Editing a nanobody against an HMA domain-containing protein

Target, an HMA domain-containing protein from Eubacteriales: MVIGEITLDIDEENKISLQQILGQLEGILQYQLKHRDVIVFYDSQRISYDQILETALQANYHISRFYVTEEEC

Starting nanobody, numbered sequentially along the chain: QVQLQESGGGLVQPGGSLRLSCAASGFTGSAVGEYWVRQAPEKGLEWVSTINYDGSKKYYKDSVKGRFTVSRDNAKNTLYLQMNSLKPEDAAQYYCARINRVSEHEYYIDYRGQGTQVTVSS

Folding the sequences together gives this model.
Amino acid sequence: MVIGEITLDIDEENKISLQQILGQLEGILQYQLKHRDVIVFYDSQRISYDQILETALQANYHISRFYVTEEEC
Amino acid sequence: QVQLQESGGGLVQPGGSLRLSCAASGFTGSAVGEYWVRQAPEKGLEWVSTINYDGSKKYYKDSVKGRFTVSRDNAKNTLYLQMNSLKPEDAAQYYCARINRVSEHEYYIDYRGQGTQVTVSS
């Protein structure tokens, strides 16, 4: 399993609703809220970082920066 | 570093068409995708359309599907939004955003344009 991590720097206060929206996606492993960051761990063989990002954008979240790491296998 | 300039807005009658442009200046070799958002008075920022760098993935808000077309011209470093069959509900300030890769793991989204106003009058 290749585990990805995307960290989203989101300006909005209501990050709990984002957790509910992302939790409906197949391949999401873990969701962490740290200060102003949303950290999402995912199975990169089931979902891509750009699908996670696009889901947040389509839900009208304003994202200023994001970080992506994926292990190559 | 990257400056975004939206243009092409204006006053149009219902059913009319406009083509919005988003020109980027400055560092240009890092773009991985772009999208359009809009904001009407007393409303929050609303996503409209997304396109990835090579144009292979295009996404639209349901209410604009079949009426709006997103595209880009990599030689001109310019994003376009062709808006047909405009409705009063499409009236808003339109902004483009650019997803840039700064390093192996870090990306930023630039929203620094002034926007361009679309007004649909009856």
């Amino acid at each position: 399993m290749v585990i990805g991590e995307i960290t989203l720097d989101i300006d909005e206060e209501n990050k709990i609703s984002l957790q509910q929206i992302l939790g409906q996606l197949e391949g999401i492993l873990q969701y962490q809220l740290k200060h102003r960051d949303v950290i999402v761990f995912y199975d990169s063989q089931r979902i891509s970082y750009d699908q996670i990002l696009e889901t947040a954008l389509q839900a009208n979240y304003h994202i200023s920066r994001f970080y992506v790491t994926e292990e190559e296998c | 570093q990257v400056q975004l300039q939206e243009s092409g807005g204006g006053l149009v009658q219902p059913g009319g068409s406009l083509r919005l442009s988003c020109a980027a200046s400055g560092f240009t070799g890092s773009a991985v995708g772009e999208y359009w958002v809009r904001q009407a008075p007393e409303k929050g920022l609303e996503w409209v359309s997304t396109i990835n760098y090579d144009g292979s993935k295009k996404y639209y808000k349901d209410s604009v599907k079949g009426r709006f077309t997103v595209s880009r011209d990599n030689a001109k470093n310019t994003l376009y939004l062709q808006m047909n069959s405009l409705k009063p509900e499409d009236a808003a300030q339109y902004y483009c955003a650019r997803i840039n890769r700064v390093s192996e793991h870090e990306y930023y989204i630039d929203y620094r344009g002034q926007g361009t106003q679309v007004t649909v009058s009856s």

All structures and binding outcomes described here were predicted by computation, and none was measured.

1. The first variant carried D110S, in CDR3 of the nanobody, and its predicted effect relative to the starting design was positive. Neither the aspartate nor the serine made a lasting contact with the target, so the contacts did not explain the gain. Removing a negative charge may have influenced the loop indirectly. This variant became the current lead.

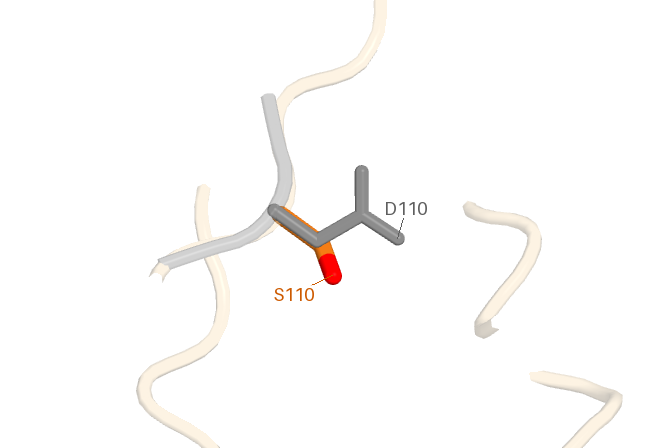
D110S is shown with the old side chain in gray and the new one in orange, while target residues, blue in these close-ups, are too distant to be drawn here. Here and below, any dashes link polar atoms that lie close in one sampled model; a bond that most other predictions lack is treated as absent in the text.

2. Y59Q/E106Q, pairing a CDR2 edit with one in CDR3, had a strongly negative predicted effect. Y59 had rested against the target's helical residue E54, whereas Q59 hydrogen-bonded to target E54 and Q58. Q106 still lay against target Y67 but lacked the glutamate's hydrogen bond to it. Elsewhere, binder T50 lost both its packing and its hydrogen bond with target E54, while binder Y107 gained a hydrogen bond to target Y49. The new polar contacts apparently could not replace the old arrangement, though neither edit could be blamed alone. Both were dropped.

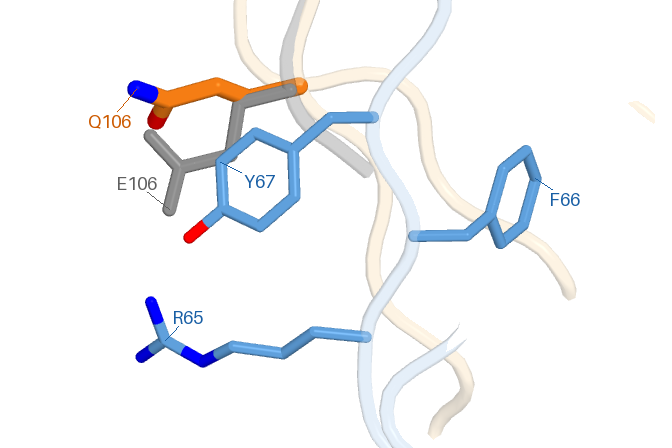
E106Q is shown with target R65, F66 and Y67.

3. For V32Y/Y107W, which enlarged one side chain in CDR1 and one in CDR3, the predicted effect was negative. V32 had only grazed target Y49, and Y32 packed against both Y49 and D50 of the target. W107 preserved the tyrosine's contacts with target Y49, F66 and V68, including the backbone hydrogen bond to F66. However, binder I109 lost its packing on target F66, suggesting that the added bulk disturbed a nearby fit. The current lead was unchanged.

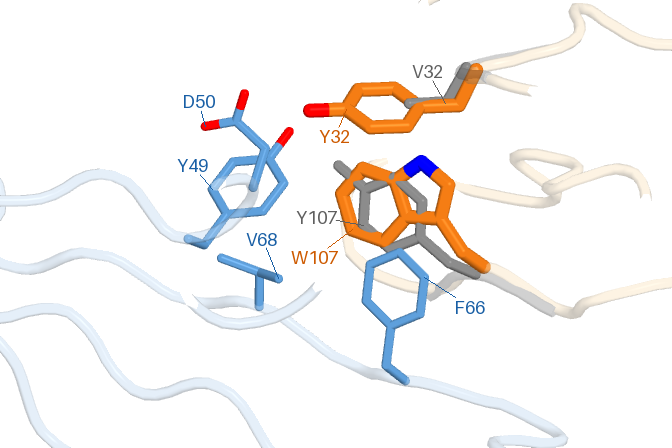
V32Y/Y107W is shown with target Y49, D50, F66 and V68.

4. The single CDR2 edit Y59H was predicted to have a strongly negative effect. Histidine lay against target E54 as tyrosine had, but the hydrogen bond from binder T50 to that glutamate disappeared. The same bond had been lost in the variant containing Y59Q, so the larger tyrosine ring may have helped hold the glutamate within reach of the threonine. Y59 was retained.

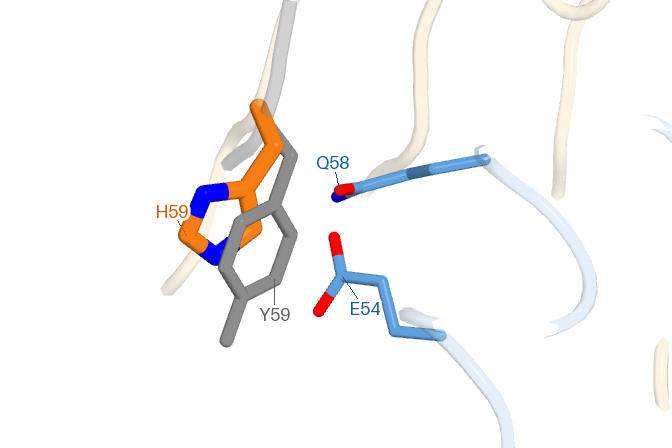
Y59H appears beside target E54 and Q58.

5. T50K put a lysine into CDR2, with a strongly negative predicted effect. The threonine had packed against target E54 and hydrogen-bonded to it. The longer, positively charged lysine instead formed a salt bridge with target D50, and binder K57 lost its own bridge to that residue. In effect, one lysine displaced another and the threonine's contacts were given up, which plausibly accounted for the cost. The edit was discarded.

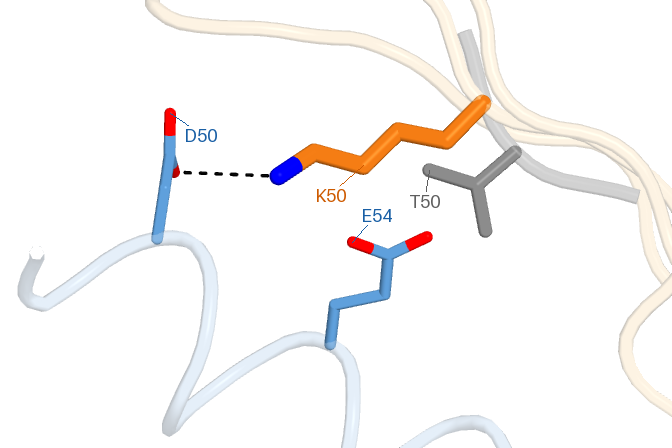
T50K is drawn with target D50 and E54.

6. With H105M, in CDR3, the predicted effect was negative. Methionine kept the backbone-to-backbone hydrogen bond with V68 on the target's strand and packed against target V68 and T69. Histidine had also touched T69, but it had made a further hydrogen bond to the backbone of target V68. A methionine side chain cannot donate such a bond, and its extra nonpolar contact seemed insufficient compensation. The current lead kept H105.

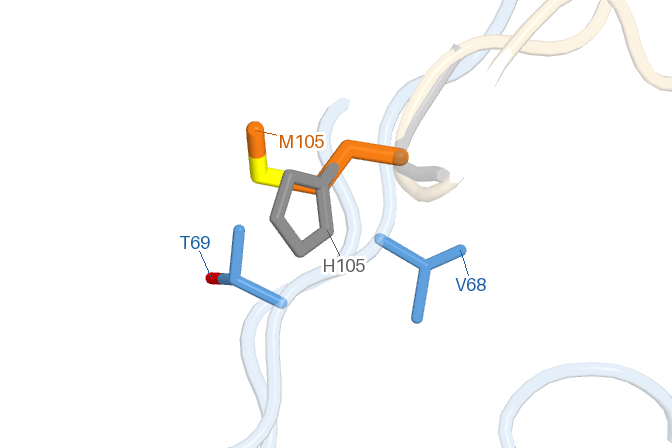
H105M is shown next to target V68 and T69.

7. E106I/Y107I placed two consecutive isoleucines in CDR3, and the predicted effect was strongly negative. In the current lead, E106 packed against and hydrogen-bonded to target Y67, while Y107 lay against target Y49, F66 and V68 and paired with the backbone of F66. The variant could not be placed reliably on the target, so its contacts were unknown. Losing a polar partner and a broad aromatic surface together may have undermined this stretch of the loop. Neither edit was kept.

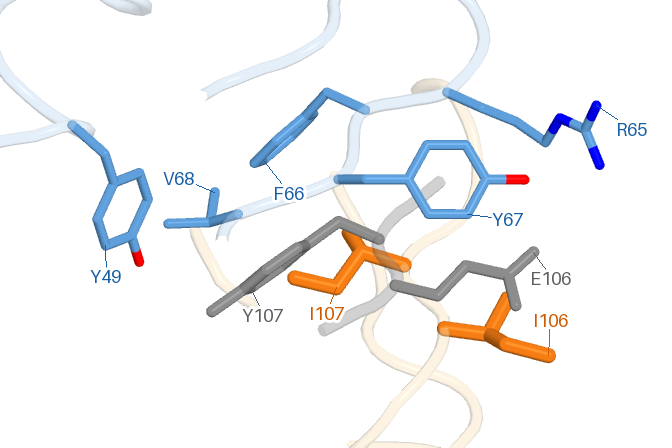
E106I/Y107I is laid onto the earlier design's pose, with target Y49, R65, F66, Y67 and V68.

8. The CDR3 pair Y107V/Y108N produced a large negative predicted effect. It removed two rings, one well packed against target Y49, F66 and V68, and the other, Y108, only brushing target S64 and R65. No trustworthy arrangement of the complex emerged. The earlier contacts made the small valine at position 107 the likelier cause, but the paired edits could not establish that. The current lead stood.

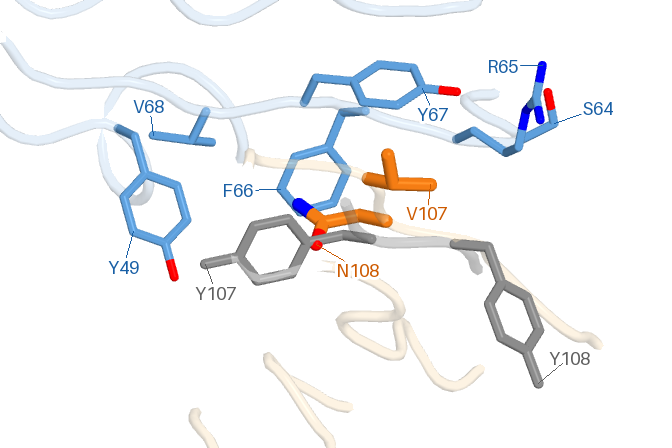
Y107V/Y108N is overlaid on the earlier design's pose, with target Y49 and S64 through V68.

9. Y108F, made alone in CDR3, had an essentially neutral predicted effect. Phenylalanine skimmed target S64 and R65 just as tyrosine had. The hydroxyl therefore appeared to contribute little, although this comparison did not test whether the ring itself was needed. With no clear advantage, the edit was not carried forward.

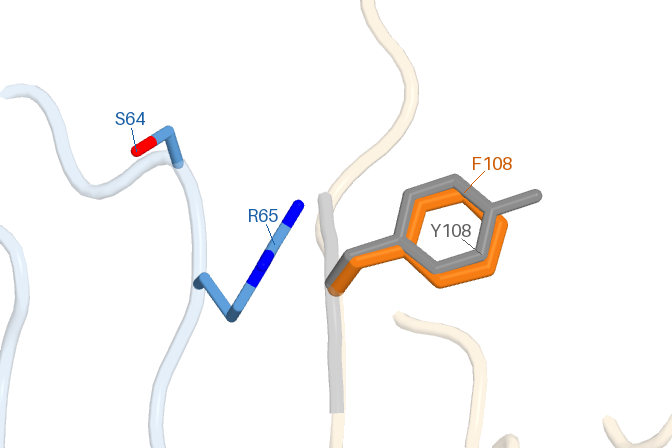
Y108F appears with target S64 and R65.

10. When K57H was introduced into CDR2, the predicted effect was strongly negative. Lysine had formed a salt bridge with D50 on the target's helix, and histidine found no steady partner. Being shorter and mostly uncharged at neutral pH, histidine is a poor substitute in such a pair. The result suggested that this salt bridge was an important part of the modelled interface, and K57 stayed.

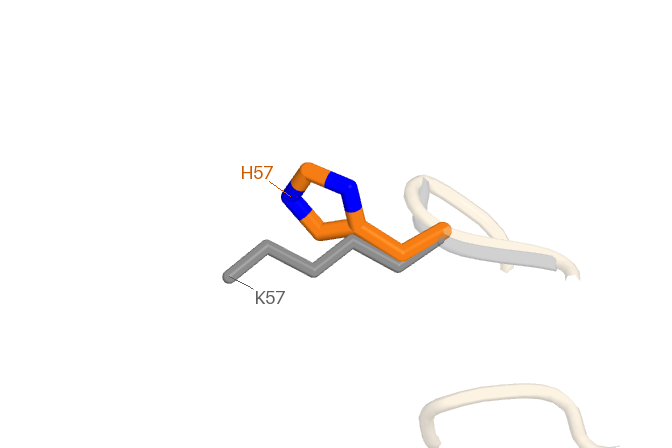
K57H is shown with the old binder laid onto the new pose and no target residue near enough to draw.

11. Y107R/Y111F changed two CDR3 tyrosines and gave a strongly negative predicted effect. Arginine put a flexible, charged side chain where a ring had met target Y49, F66 and V68. Phenylalanine removed the hydroxyl from Y111, a residue that had leaned on target H62 and hydrogen-bonded to the backbone of target I63. The variant's placement was too uncertain to reveal new contacts. A charge on a largely nonpolar patch was a plausible problem, but it was not tested separately. Both edits were set aside.

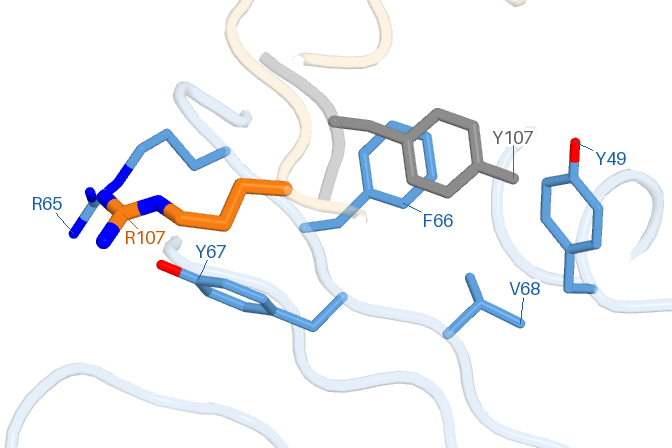
Y107R is laid onto the earlier design's pose, with target Y49, R65, F66, Y67 and V68.

12. A31L enlarged a nonpolar side chain in CDR1, and its predicted effect was positive. Neither alanine nor leucine touched the target consistently, so no direct interaction accounted for the improvement. An influence on the shape of the binder's loops was possible but unproven. The variant, carrying A31L/D110S, became the current lead.

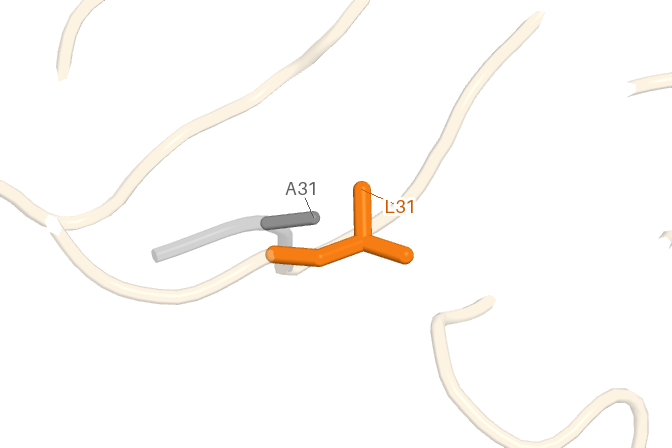
A31L is shown with no target residue close enough to be drawn.

13. T50K was applied to this new current lead, where its predicted effect was strongly negative. This time the CDR2 lysine formed salt bridges with both D50 and E54 of the target, and binder E106 gained packing against target R65. Yet binder K57 again lost its bridge to target D50, Y59 came away from target E54, and Y107 came away from target Y49. Even two salt bridges apparently did not repay the disruption of the surrounding contacts. T50 was retained.

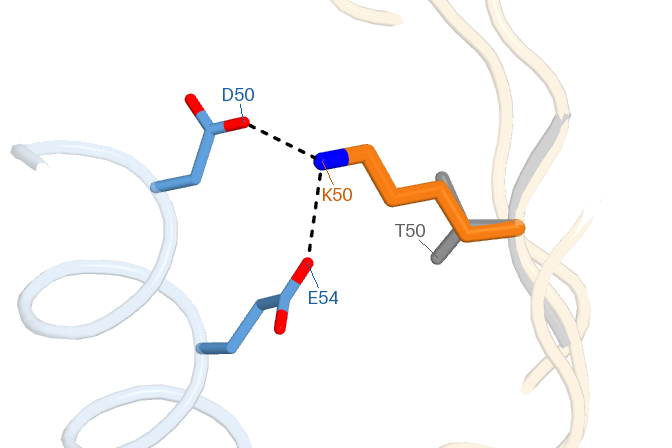
T50K is shown with target D50 and E54, with the old binder laid onto the new pose.

14. For I99T/Y107F, both in CDR3, the predicted effect was negative and large. I99 and Y107 had each packed against target F66, so the two edits altered partners of the same ring. Threonine is smaller and more polar than isoleucine, while phenylalanine lacks only the tyrosine hydroxyl. No dependable binding geometry was obtained. Poorer nonpolar packing around target F66 was a reasonable guess, but a role for the hydroxyl could not be excluded. The pair was dropped.

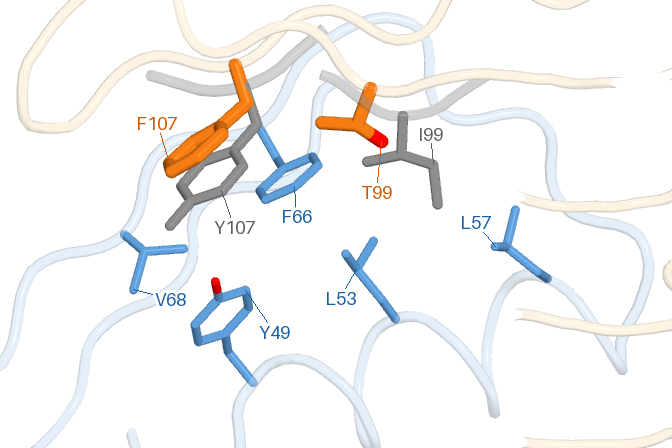
I99T/Y107F is drawn with target Y49, L53, L57, F66 and V68.

15. Y59H, now in the presence of L31, had a strongly negative predicted effect. The CDR2 histidine both packed against target E54 and hydrogen-bonded to it, but binder T50 once more lost its bond to that residue. All three variants that replaced Y59 had now shared this loss. That pattern supported the inference that binder T50 and Y59 engaged the glutamate as a unit. The current lead did not change.

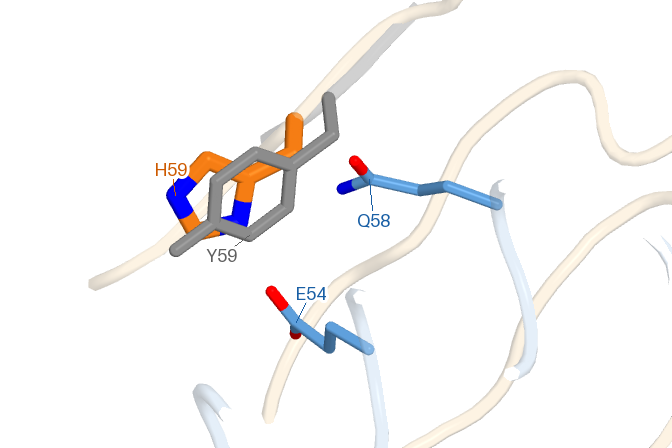
Y59H is shown alongside target E54 and Q58.

16. The CDR3 edit I109Q was strongly negative in its predicted effect. Isoleucine had nestled against target I63 and F66 while its backbone hydrogen-bonded to that of target S64. The glutamine variant had no reliable position on the target, so an explanation could rest only on the old contacts. A polar amide probably suited this hydrophobic site poorly, since burying it costs hydrogen bonds to water. I109 was kept.

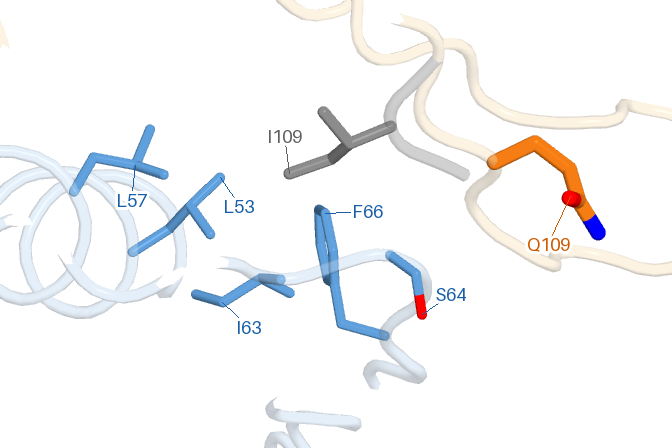
I109Q is overlaid on the earlier design's pose, with target L53, L57, I63, S64 and F66.

17. K58I/Y111N combined edits in CDR2 and CDR3, and the predicted effect was positive. Binder position 58 had no persistent target contact with either side chain. Y111 had rested on target H62, a contact that asparagine did not maintain, and binder Y108 also lost its packing against target R65. These losses did not explain the gain, and neither edit could be credited separately, but the lost contacts appeared dispensable. Both edits joined A31L and D110S in the current lead.

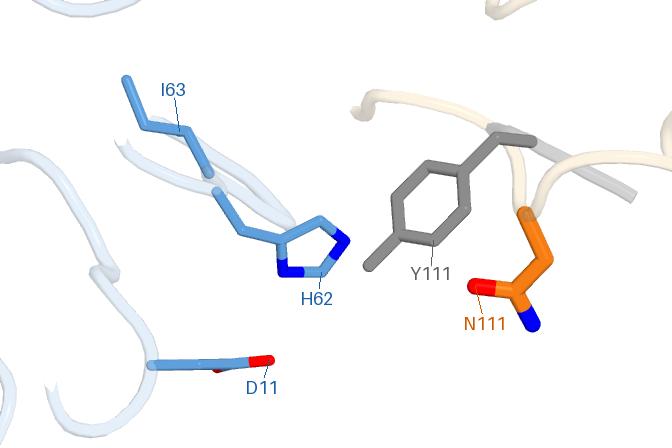
Y111N appears with target D11, H62 and I63.

18. With I109R, in CDR3, came a strongly negative predicted effect. A long, charged side chain replaced the isoleucine that had packed against target I63 and F66 and paired with the backbone of target S64. As with glutamine, the complex could not be modelled with confidence. The two single edits together suggested that this position needed a nonpolar side chain, and the current lead kept its isoleucine.

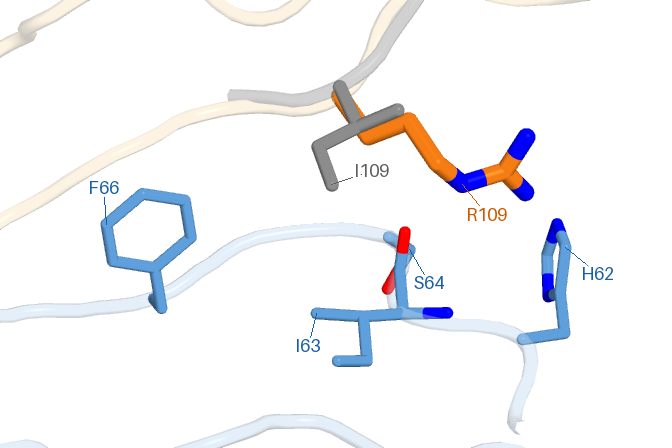
I109R is laid onto the earlier design's pose, with target H62, I63, S64 and F66.

19. T50E put a glutamate into CDR2, and its predicted effect was strongly negative. In place of the threonine's contacts with target E54, the new carboxylate sat close to the like charge of target D50. Binder Y35 lost its packing on target L57, W47 its backbone hydrogen bond to target N60, and Y107 its packing on target Y49. New contacts appeared between binder W47 and target E54, and from binder E106 and Y108 to target R65. Repulsion probably contributed, but lysine had also fared badly here, suggesting that a long side chain of either charge fitted poorly. The edit was discarded.

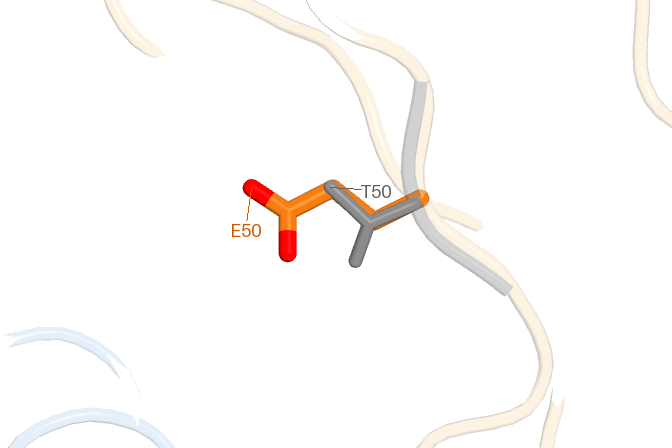
T50E is shown with the old binder laid onto the new pose and no target residue within drawing distance.

The best design overall was variant 17, carrying A31L/K58I/D110S/Y111N: QVQLQESGGGLVQPGGSLRLSCAASGFTGSLVGEYWVRQAPEKGLEWVSTINYDGSKIYYKDSVKGRFTVSRDNAKNTLYLQMNSLKPEDAAQYYCARINRVSEHEYYISNRGQGTQVTVSS

Relative to the starting nanobody, the combined predicted effect was strongly positive, and the interface was modelled with confidence. None of the four new side chains made a steady contact with the target, so the contacts left the source of the improvement unexplained.

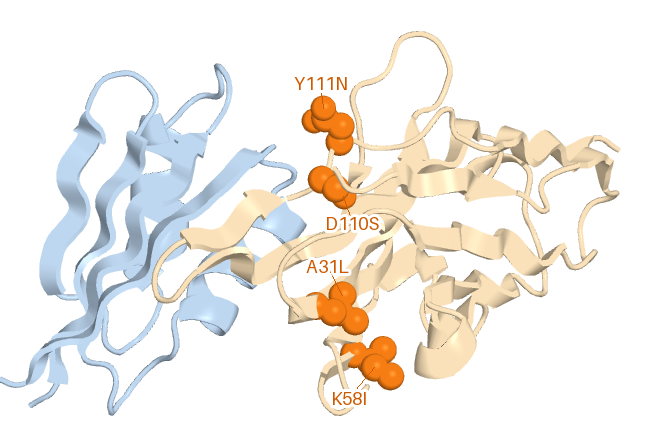
The whole final complex is shown with the target in pale blue, the binder in pale orange and the side chains that differ from the start as orange spheres.

Against this target, the predictions favored a binder that engaged both a strand and a helix. Along the strand, CDR3 residues H105, Y107 and I109 paired their backbones with target V68, F66 and S64, respectively. Position 105 did better with a side chain able to hydrogen-bond, and position 109 with a hydrophobic one against target I63 and F66. Binder I99 and the aromatic Y107 added packing around target F66, and E106 lay against target Y67. These three were only changed in paired edits, so their individual requirements were less certain, although every variant that replaced Y107 fared worse.

On the helix, the predictions favored a small polar threonine at binder position 50 and a tyrosine at 59, both meeting target E54, together with a positively charged lysine at 57 to pair with target D50. Binder Y35 and the framework residue W47 supplied aromatic packing against target L57, though neither was varied.

The changes to avoid, on these predictions, were long charged side chains at binder position 50, polar or charged ones at 109, and the replacements tried for K57, Y59, H105 and Y107, even when they offered a new salt bridge or hydrogen bond. The favored design kept these central contacts and differed only at binder positions 31, 58, 110 and 111, at or beyond the edge of the interface.